User: The target is bacterial ferrous iron transport protein A.

Target sequence: MEGRVVLLNGDMVGVRLNDSSYSVFRMIDQLKQVPVEIGDSFIGSLSTTGPQLLLHCRTQQWVEVRIKLARSQIAAKTKRFIRSSTPRLAH

Starting binder: MYYEYRLQYLLNRFKRAKSYEESRRLFFEFIRVAREFIREMKEYFRREGDEEMLRELDEYLRKFDELEREFEKDFDKNEFYVIMQALLLMFFN

A model of the two together, with the target as the first chain:
């Protein structure tokens, strides 16, 4: 599974997956600083929470991470129903 | 759409917060508003009979409980800021 970096702040990385879902992970490797940039790709088990080992494609380095938020379909399904039937909100 | 604006406002305030207490107040309010959104979505999808979506929405409610506990236990401003940004993307993009 491949994710493209769209959020980056310190050790925290948010990636967008091919199905328009997202995952958020924290990089754990304190001894080697991998130079992650917006637009970079990670490959690995991005949809499973907890400790994972991901490949950082641009540097070809393996990065130990902890997945904090795993893949979700909520945006895709909610967008369709919101546009056709908007939930009632307080005025 | 009202929820998106409220959550974005709280995220922007959270970014600028200068103390743990202010950050906590804003994060917990963000989660409270997110729970309101999720509950309204559950009502909508319940009427539609979409059991898969109902399960996913319940998983988010459980995740919110976990996030609040993590916030109290192991506060890291940057971590929670990215999580809040990601939740907005997951819900509205």
């Amino acid at each position: 599974m491949e994710g493209r970096v769209v959020l980056l702040n310190g050790d925290m990385v948010g990636v967008r997956l091919n199905d328009s879902s997202y995952s958020v992970f924290r990089m754990i490797d304190q001894l080697k600083q991998v130079p992650v940039e917006i637009g970079d790709s990670f490959i690995g088990s991005l949809s499973t929470t907890g400790p994972q080992l991901l490949l950082h494609c641009r540097t070809q380095q393996w990065v130990e991470v902890r997945i904090k938020l795993a893949r979700s379909q909520i945006a895709a399904k909610t967008k369709r129903f919101i546009r056709s039937s908007t939930p009632r909100l307080a005025h | 759409m009202y929820y998106e604006y409220r959550l974005q406002y709280l995220l922007n305030r959270f970014k600028r917060a200068k103390s743990y207490e202010e950050s906590r107040r804003l994060f917990f309010e963000f989660i409270r508003v997110a729970r309101e959104f999720i509950r309204e979505m559950k009502e909508y999808f319940r009427r539609e009979g979409d059991e898969e979506m109902l399960r996913e929405l319940d998983e988010y409610l459980r995740k919110f409980d976990e996030l609040e506990r993590e916030f109290e236990k192991d506060f890291d401003k940057n971590e929670f800021y990215v999580i809040m940004q990601a939740l907005l993307l997951m819900f509205f993009n």

Reply: All structures and binding effects described here are computed predictions, with no laboratory measurement behind them.

User: What does p.Asp50Glu do to the binder?

Reply: The predicted effect is neutral, so the starting design remains the current lead. The longer acid in this loop trades a salt bridge with target Lys77 for one with Arg80, apparently an even exchange.

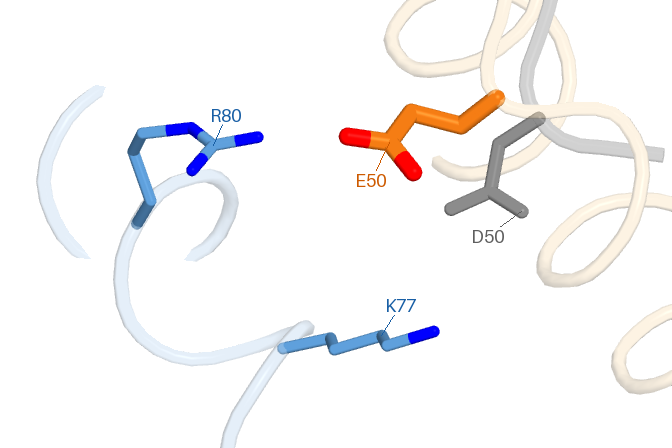
Close-up of p.Asp50Glu with target Lys77 and Arg80, showing the old side chain in gray, the new in orange and target residues in blue. Only one of the repeated predictions is pictured each time, with dashes for its possible hydrogen bonds; some don't hold up in repeat predictions, and the text doesn't count them.

User: And p.Asp76Trp, in another loop?

Reply: It ties with the current lead and is dropped. Tryptophan gives up the salt bridge to target Arg26 and only grazes that residue. A new bridge between binder Glu70 and target Lys68 may compensate.

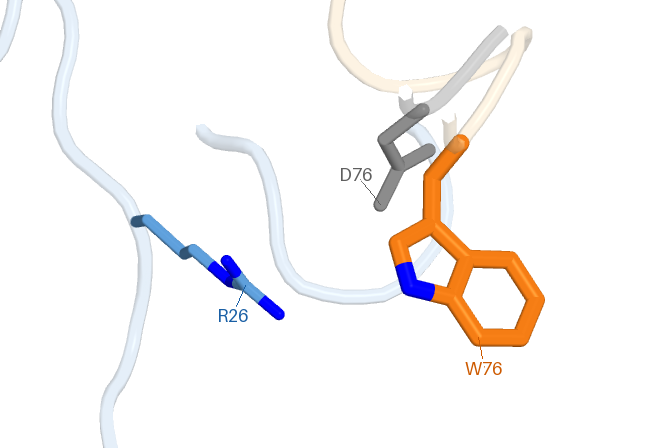
p.Asp76Trp beside target Arg26.

User: How does p.Ser19Thr/p.Glu56Tyr fare?

Reply: This variant is far superior by the score and becomes the current lead. Loop position 19 makes no lasting target contact with either residue. In helix 3, Glu56 hydrogen-bonds to target Ser72 and the backbone of Gln73 and Ile74. Tyr56 instead bonds to the backbone of Gln73 and Ala75, resting against Ile74 and Ala75. That rearrangement may help, but the edits arrive together, so neither can be credited alone.

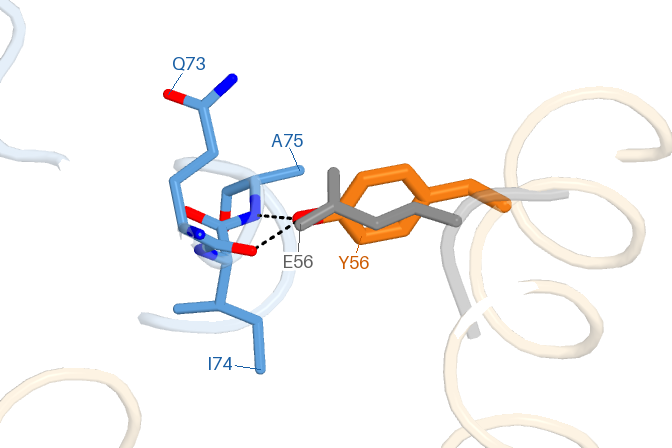
p.Glu56Tyr with target Gln73, Ile74 and Ala75, the old binder overlaid on the new pose.

User: What about p.Met90Ser in helix 4?

Reply: The predicted effect is positive, and the current lead now includes it. Methionine lies against target Tyr22, Ser72, Gln73 and Ile74. Serine still touches the first two, hydrogen-bonds to Ser72 and pairs its backbone with that of Ile74 and Ala75. A small polar side chain probably lets the two main chains approach closely.

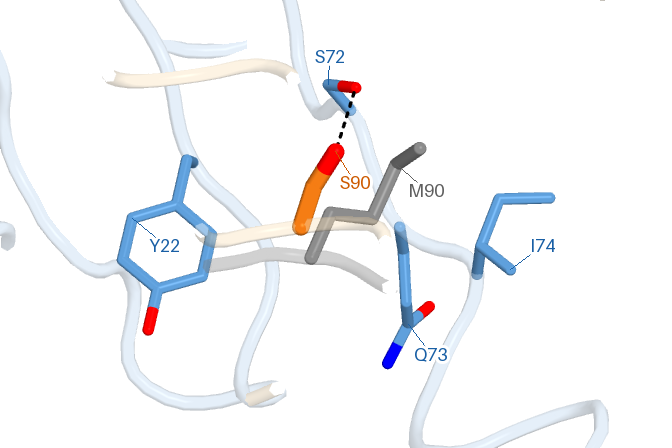
p.Met90Ser among target Tyr22, Ser72, Gln73 and Ile74.

User: What follows from p.Tyr81Arg in the same helix?

Reply: It is inferior by the score and is discarded. Both tyrosine and arginine merely brush target Asn9, so the contacts do not explain the decline.

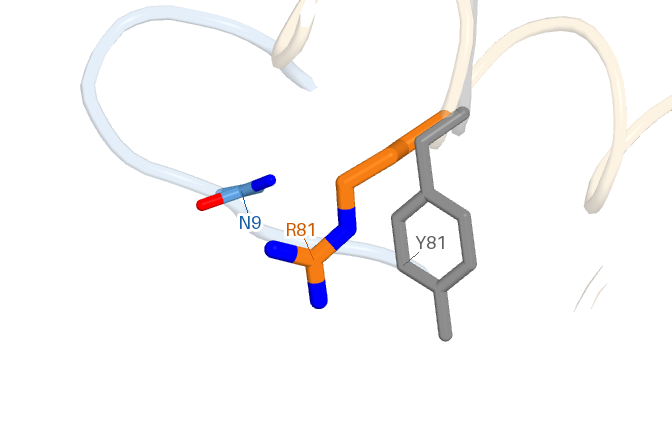
p.Tyr81Arg near target Asn9.

User: How about p.Phe37Trp/p.Asp76Glu?

Reply: The predicted effect is negligible, and neither edit is kept. In helix 2, the ring at position 37 changes partners from target Phe81 to Ile74, while Glu76 preserves the salt bridge to target Arg26. Both edits conserve the original chemistry, which may explain the tie.

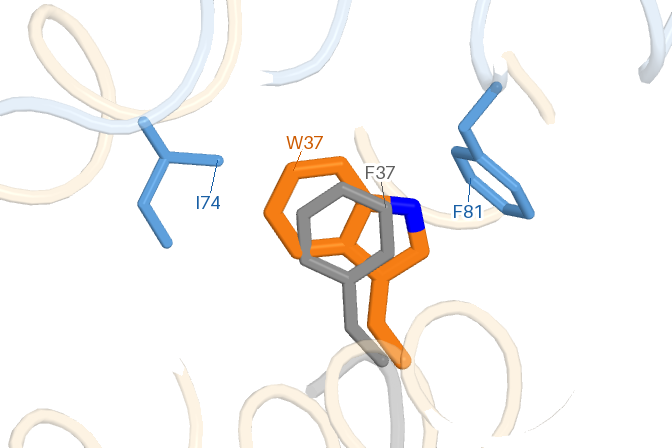
p.Phe37Trp with target Ile74 and Phe81.

User: What happens with p.Phe45Ile/p.Tyr60Phe?

Reply: The variant is level with the current lead, which stays. Shrinking Phe45 in helix 2 removes its contact with target Thr78 and Phe81. In helix 3, Phe60 still leans on target Ser72 and Ile74, but without a hydroxyl it loses the hydrogen bonds to Ser72 and the Gln73 backbone. These contacts seem dispensable here.

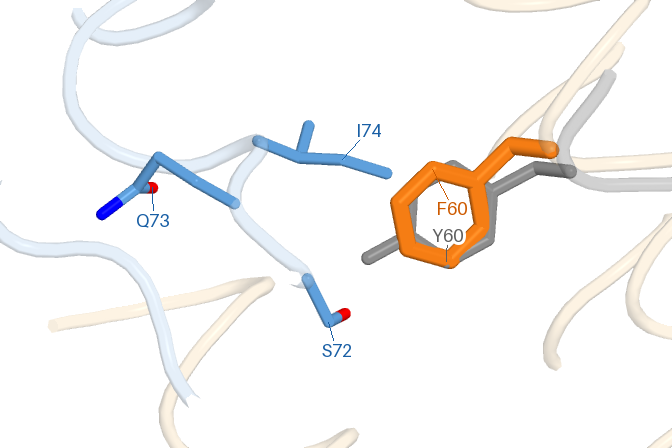
p.Tyr60Phe alongside target Ser72, Gln73 and Ile74.

User: And p.Leu89Glu in helix 4?

Reply: The predicted effect is strongly negative, so leucine stays. It nestles against target Leu7 and Tyr22, whereas glutamate retains only Tyr22. Placing a charge on this nonpolar patch likely costs both hydrophobic contact and the water that stabilizes the acid.

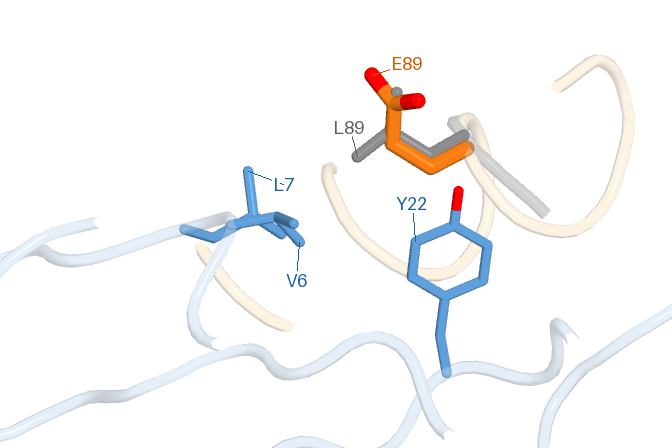
p.Leu89Glu with target Val6, Leu7 and Tyr22.

User: What does p.Asn93Gln do at the binder's C-terminus?

Reply: By the score, nothing much changes, and the edit is left out. Asn93 makes a backbone hydrogen bond to target Arg16, while glutamine only skims Arg16, Tyr22 and Ala75. That terminal bond appears to contribute little.

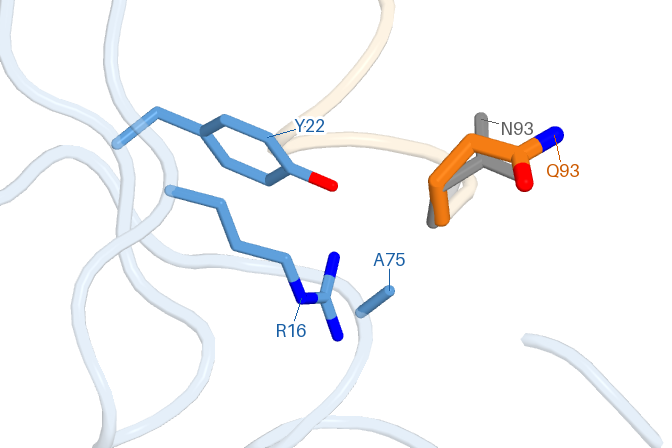
p.Asn93Gln near target Arg16, Tyr22 and Ala75.

User: How does p.Val82Phe compare?

Reply: It is far inferior by the score and is rejected. Valine in helix 4 sits against target Leu7, Met12 and Val24 on the strands. Phenylalanine also reaches Leu8, Asn9, Val13 and Gly14, but binder Ile83 and Gln85 lose their contacts with target Val24 and Leu7, respectively. The ring is probably too large and pries its neighbors away, so touching more residues need not mean a better fit.

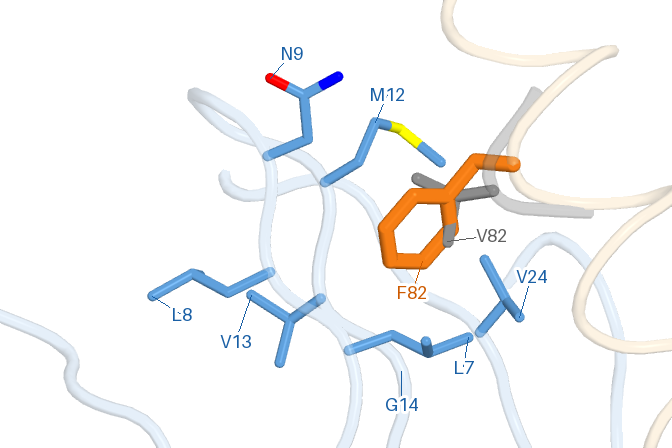
p.Val82Phe against target Leu7, Leu8, Asn9, Met12, Val13, Gly14 and Val24.

User: What about p.Tyr56Lys, back in helix 3?

Reply: The predicted effect is strongly positive, making this the current lead. By now Tyr56 bonds to the backbone of target Gln73 and touches Lys77, whereas lysine hardly reaches Gln73. Helix 2 adjusts, with binder Phe37, Met41 and Tyr44 gaining target Thr78, Lys77 and Ser84, respectively, while Met41 and Phe45 shed other contacts. Removing the ring may let that helix settle, though the local contacts do not account for the gain.

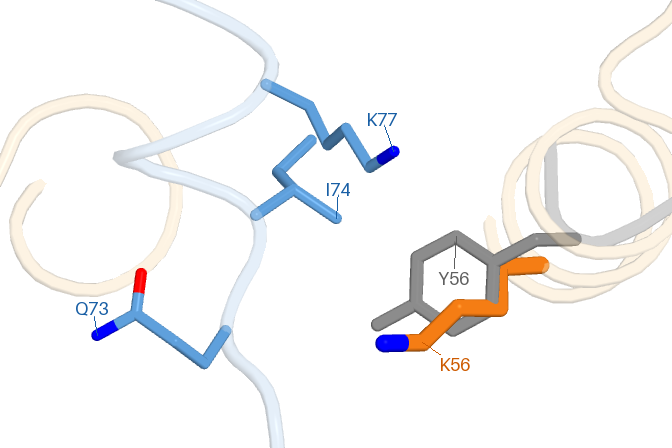
p.Tyr56Lys with target Gln73, Ile74 and Lys77.

User: And p.Phe37His/p.Glu79Arg?

Reply: This pair is far inferior by the score and is not adopted. The binder can no longer be placed reliably, so its new contacts are unknown. In the current lead, Phe37 touches target Thr78 and Phe81, and Glu79 in helix 4 forms salt bridges with target Arg26 and Lys68. Arginine could repel those positive residues, and histidine is less hydrophobic than phenylalanine, but their effects cannot be separated.

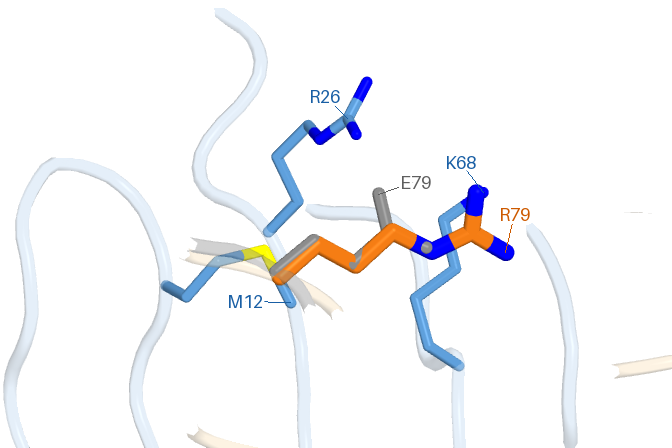
p.Glu79Arg with target Met12, Arg26 and Lys68.

User: What comes of p.Phe91Thr in helix 4?

Reply: A large negative effect is predicted, and phenylalanine is retained. Both residues touch target Ile74 and make a backbone hydrogen bond to Thr78, so the partners alone do not explain it. Threonine may leave space that the ring fills, at the interface or within the binder.

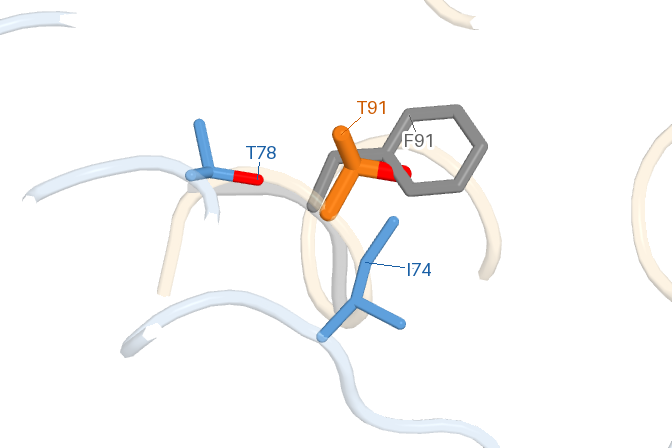
p.Phe91Thr beside target Ile74 and Thr78.

User: How does p.Glu48Ile in helix 2 do?

Reply: Its predicted effect is neutral, leaving the current lead unchanged. The salt bridge to target Arg80 gives way to a glancing contact. Binder Tyr44 gains a hydrogen bond to that arginine, perhaps offsetting the loss.

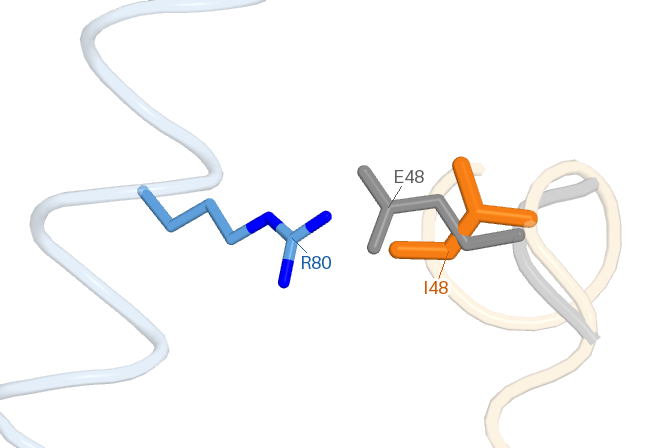
p.Glu48Ile near target Arg80.

User: What about p.Leu87Arg?

Reply: By the score it is much inferior, and it is set aside. Both side chains reach from helix 4 to target Leu69, but arginine brings a charge to a hydrophobic partner, probably a poor match. Helix 2 also shifts, with binder Phe37, Glu40 and Met41 losing target Thr78, Phe81 and Lys77, respectively.

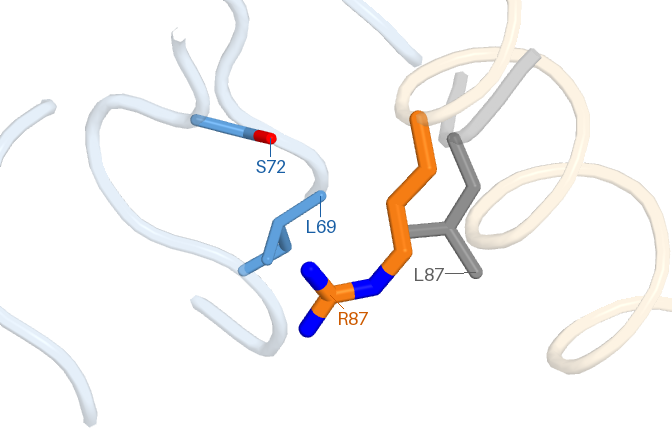
p.Leu87Arg with target Leu69 and Ser72.

User: And p.Met53Trp/p.Leu89Ile?

Reply: The predicted effect is negative, so neither is carried forward. Position 53 in helix 3 still meets target Ile74 and Lys77, and position 89 still meets target Leu7 and Tyr22. Tryptophan's bulk or isoleucine's branching could fit less well, but the contacts do not single out either.

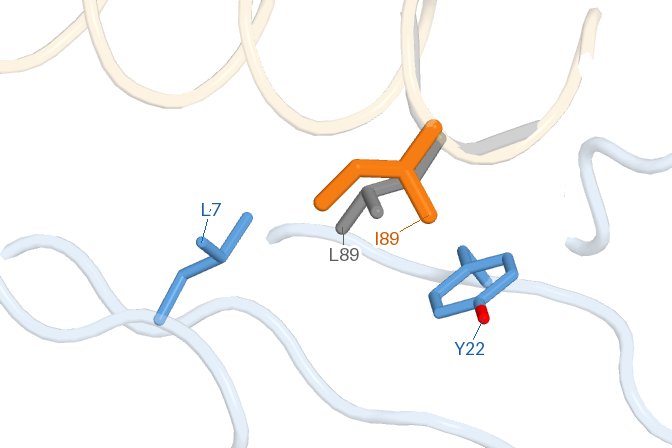
p.Leu89Ile against target Leu7 and Tyr22.

User: What does p.Asp76Glu do by itself?

Reply: It scores on a par with the current lead and is not kept. Asp76 bridges to target Arg26 but also lies near the like-charged target Asp11. Glutamate here has no persistent partner, so attraction and repulsion may vanish together.

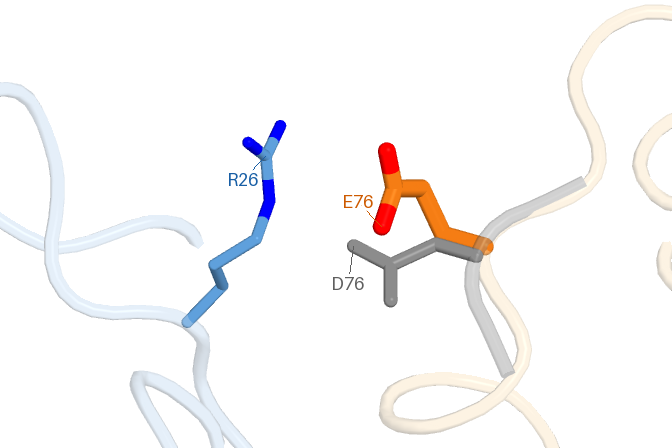
p.Asp76Glu near target Arg26.

User: How does p.Glu79Gln fare?

Reply: The predicted effect is essentially nil, and the current lead stands. Glutamine keeps contact with target Met12 and Lys68 but loses the salt bridges to Arg26 and Lys68, and binder Asp76 loses its bridge too. A negative charge thus seems optional here, although a positive one may still be harmful.

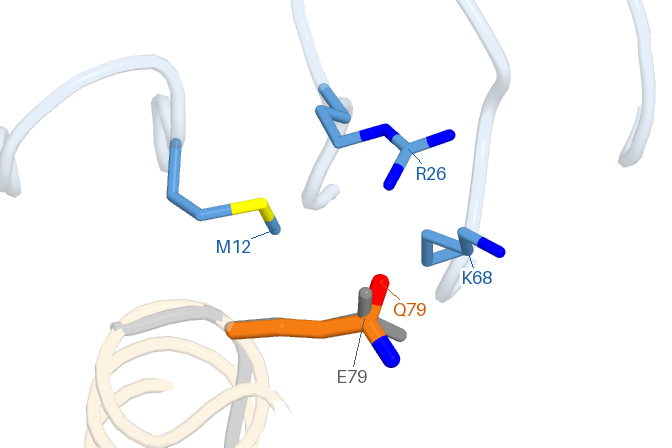
p.Glu79Gln with target Met12, Arg26 and Lys68.

User: Which design is best overall, and what does this target want?

Reply: The best carries p.Ser19Thr/p.Glu56Lys/p.Met90Ser. It is far superior to the start by the score, and its interface is predicted with confidence.

Final binder: MYYEYRLQYLLNRFKRAKTYEESRRLFFEFIRVAREFIREMKEYFRREGDEEMLRKLDEYLRKFDELEREFEKDFDKNEFYVIMQALLLSFFN

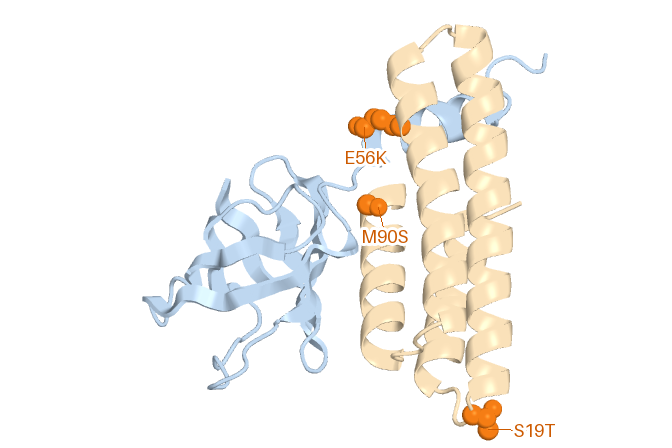
The whole final complex, with the target pale blue, the binder pale orange and side chains differing from the start as orange spheres.

The predictions favor a closely fitted, largely hydrophobic helix 4. That means compact valine at binder position 82 against target Leu7, Met12 and Val24, leucine at 87 against Leu69, leucine at 89 against Leu7 and Tyr22, and phenylalanine at 91 against Ile74. At binder position 90 they prefer a small serine, hydrogen-bonded to target Ser72, with its backbone paired to Ile74 and Ala75.

Binder Phe37, Met41, Tyr44 and Met53 add largely nonpolar cover for the target helix and adjoining loop, from Ile74 to Ser84. At binder position 56, lysine is favored over tyrosine despite making little contact. The salt bridges from binder positions 48, 50, 76 and 79 appear individually replaceable.

The predictions argue against charge at binder positions 87 and 89, a bulky ring at 82, a small polar residue at 91, arginine at 81, and the combinations His37 with Arg79 and Trp53 with Ile89.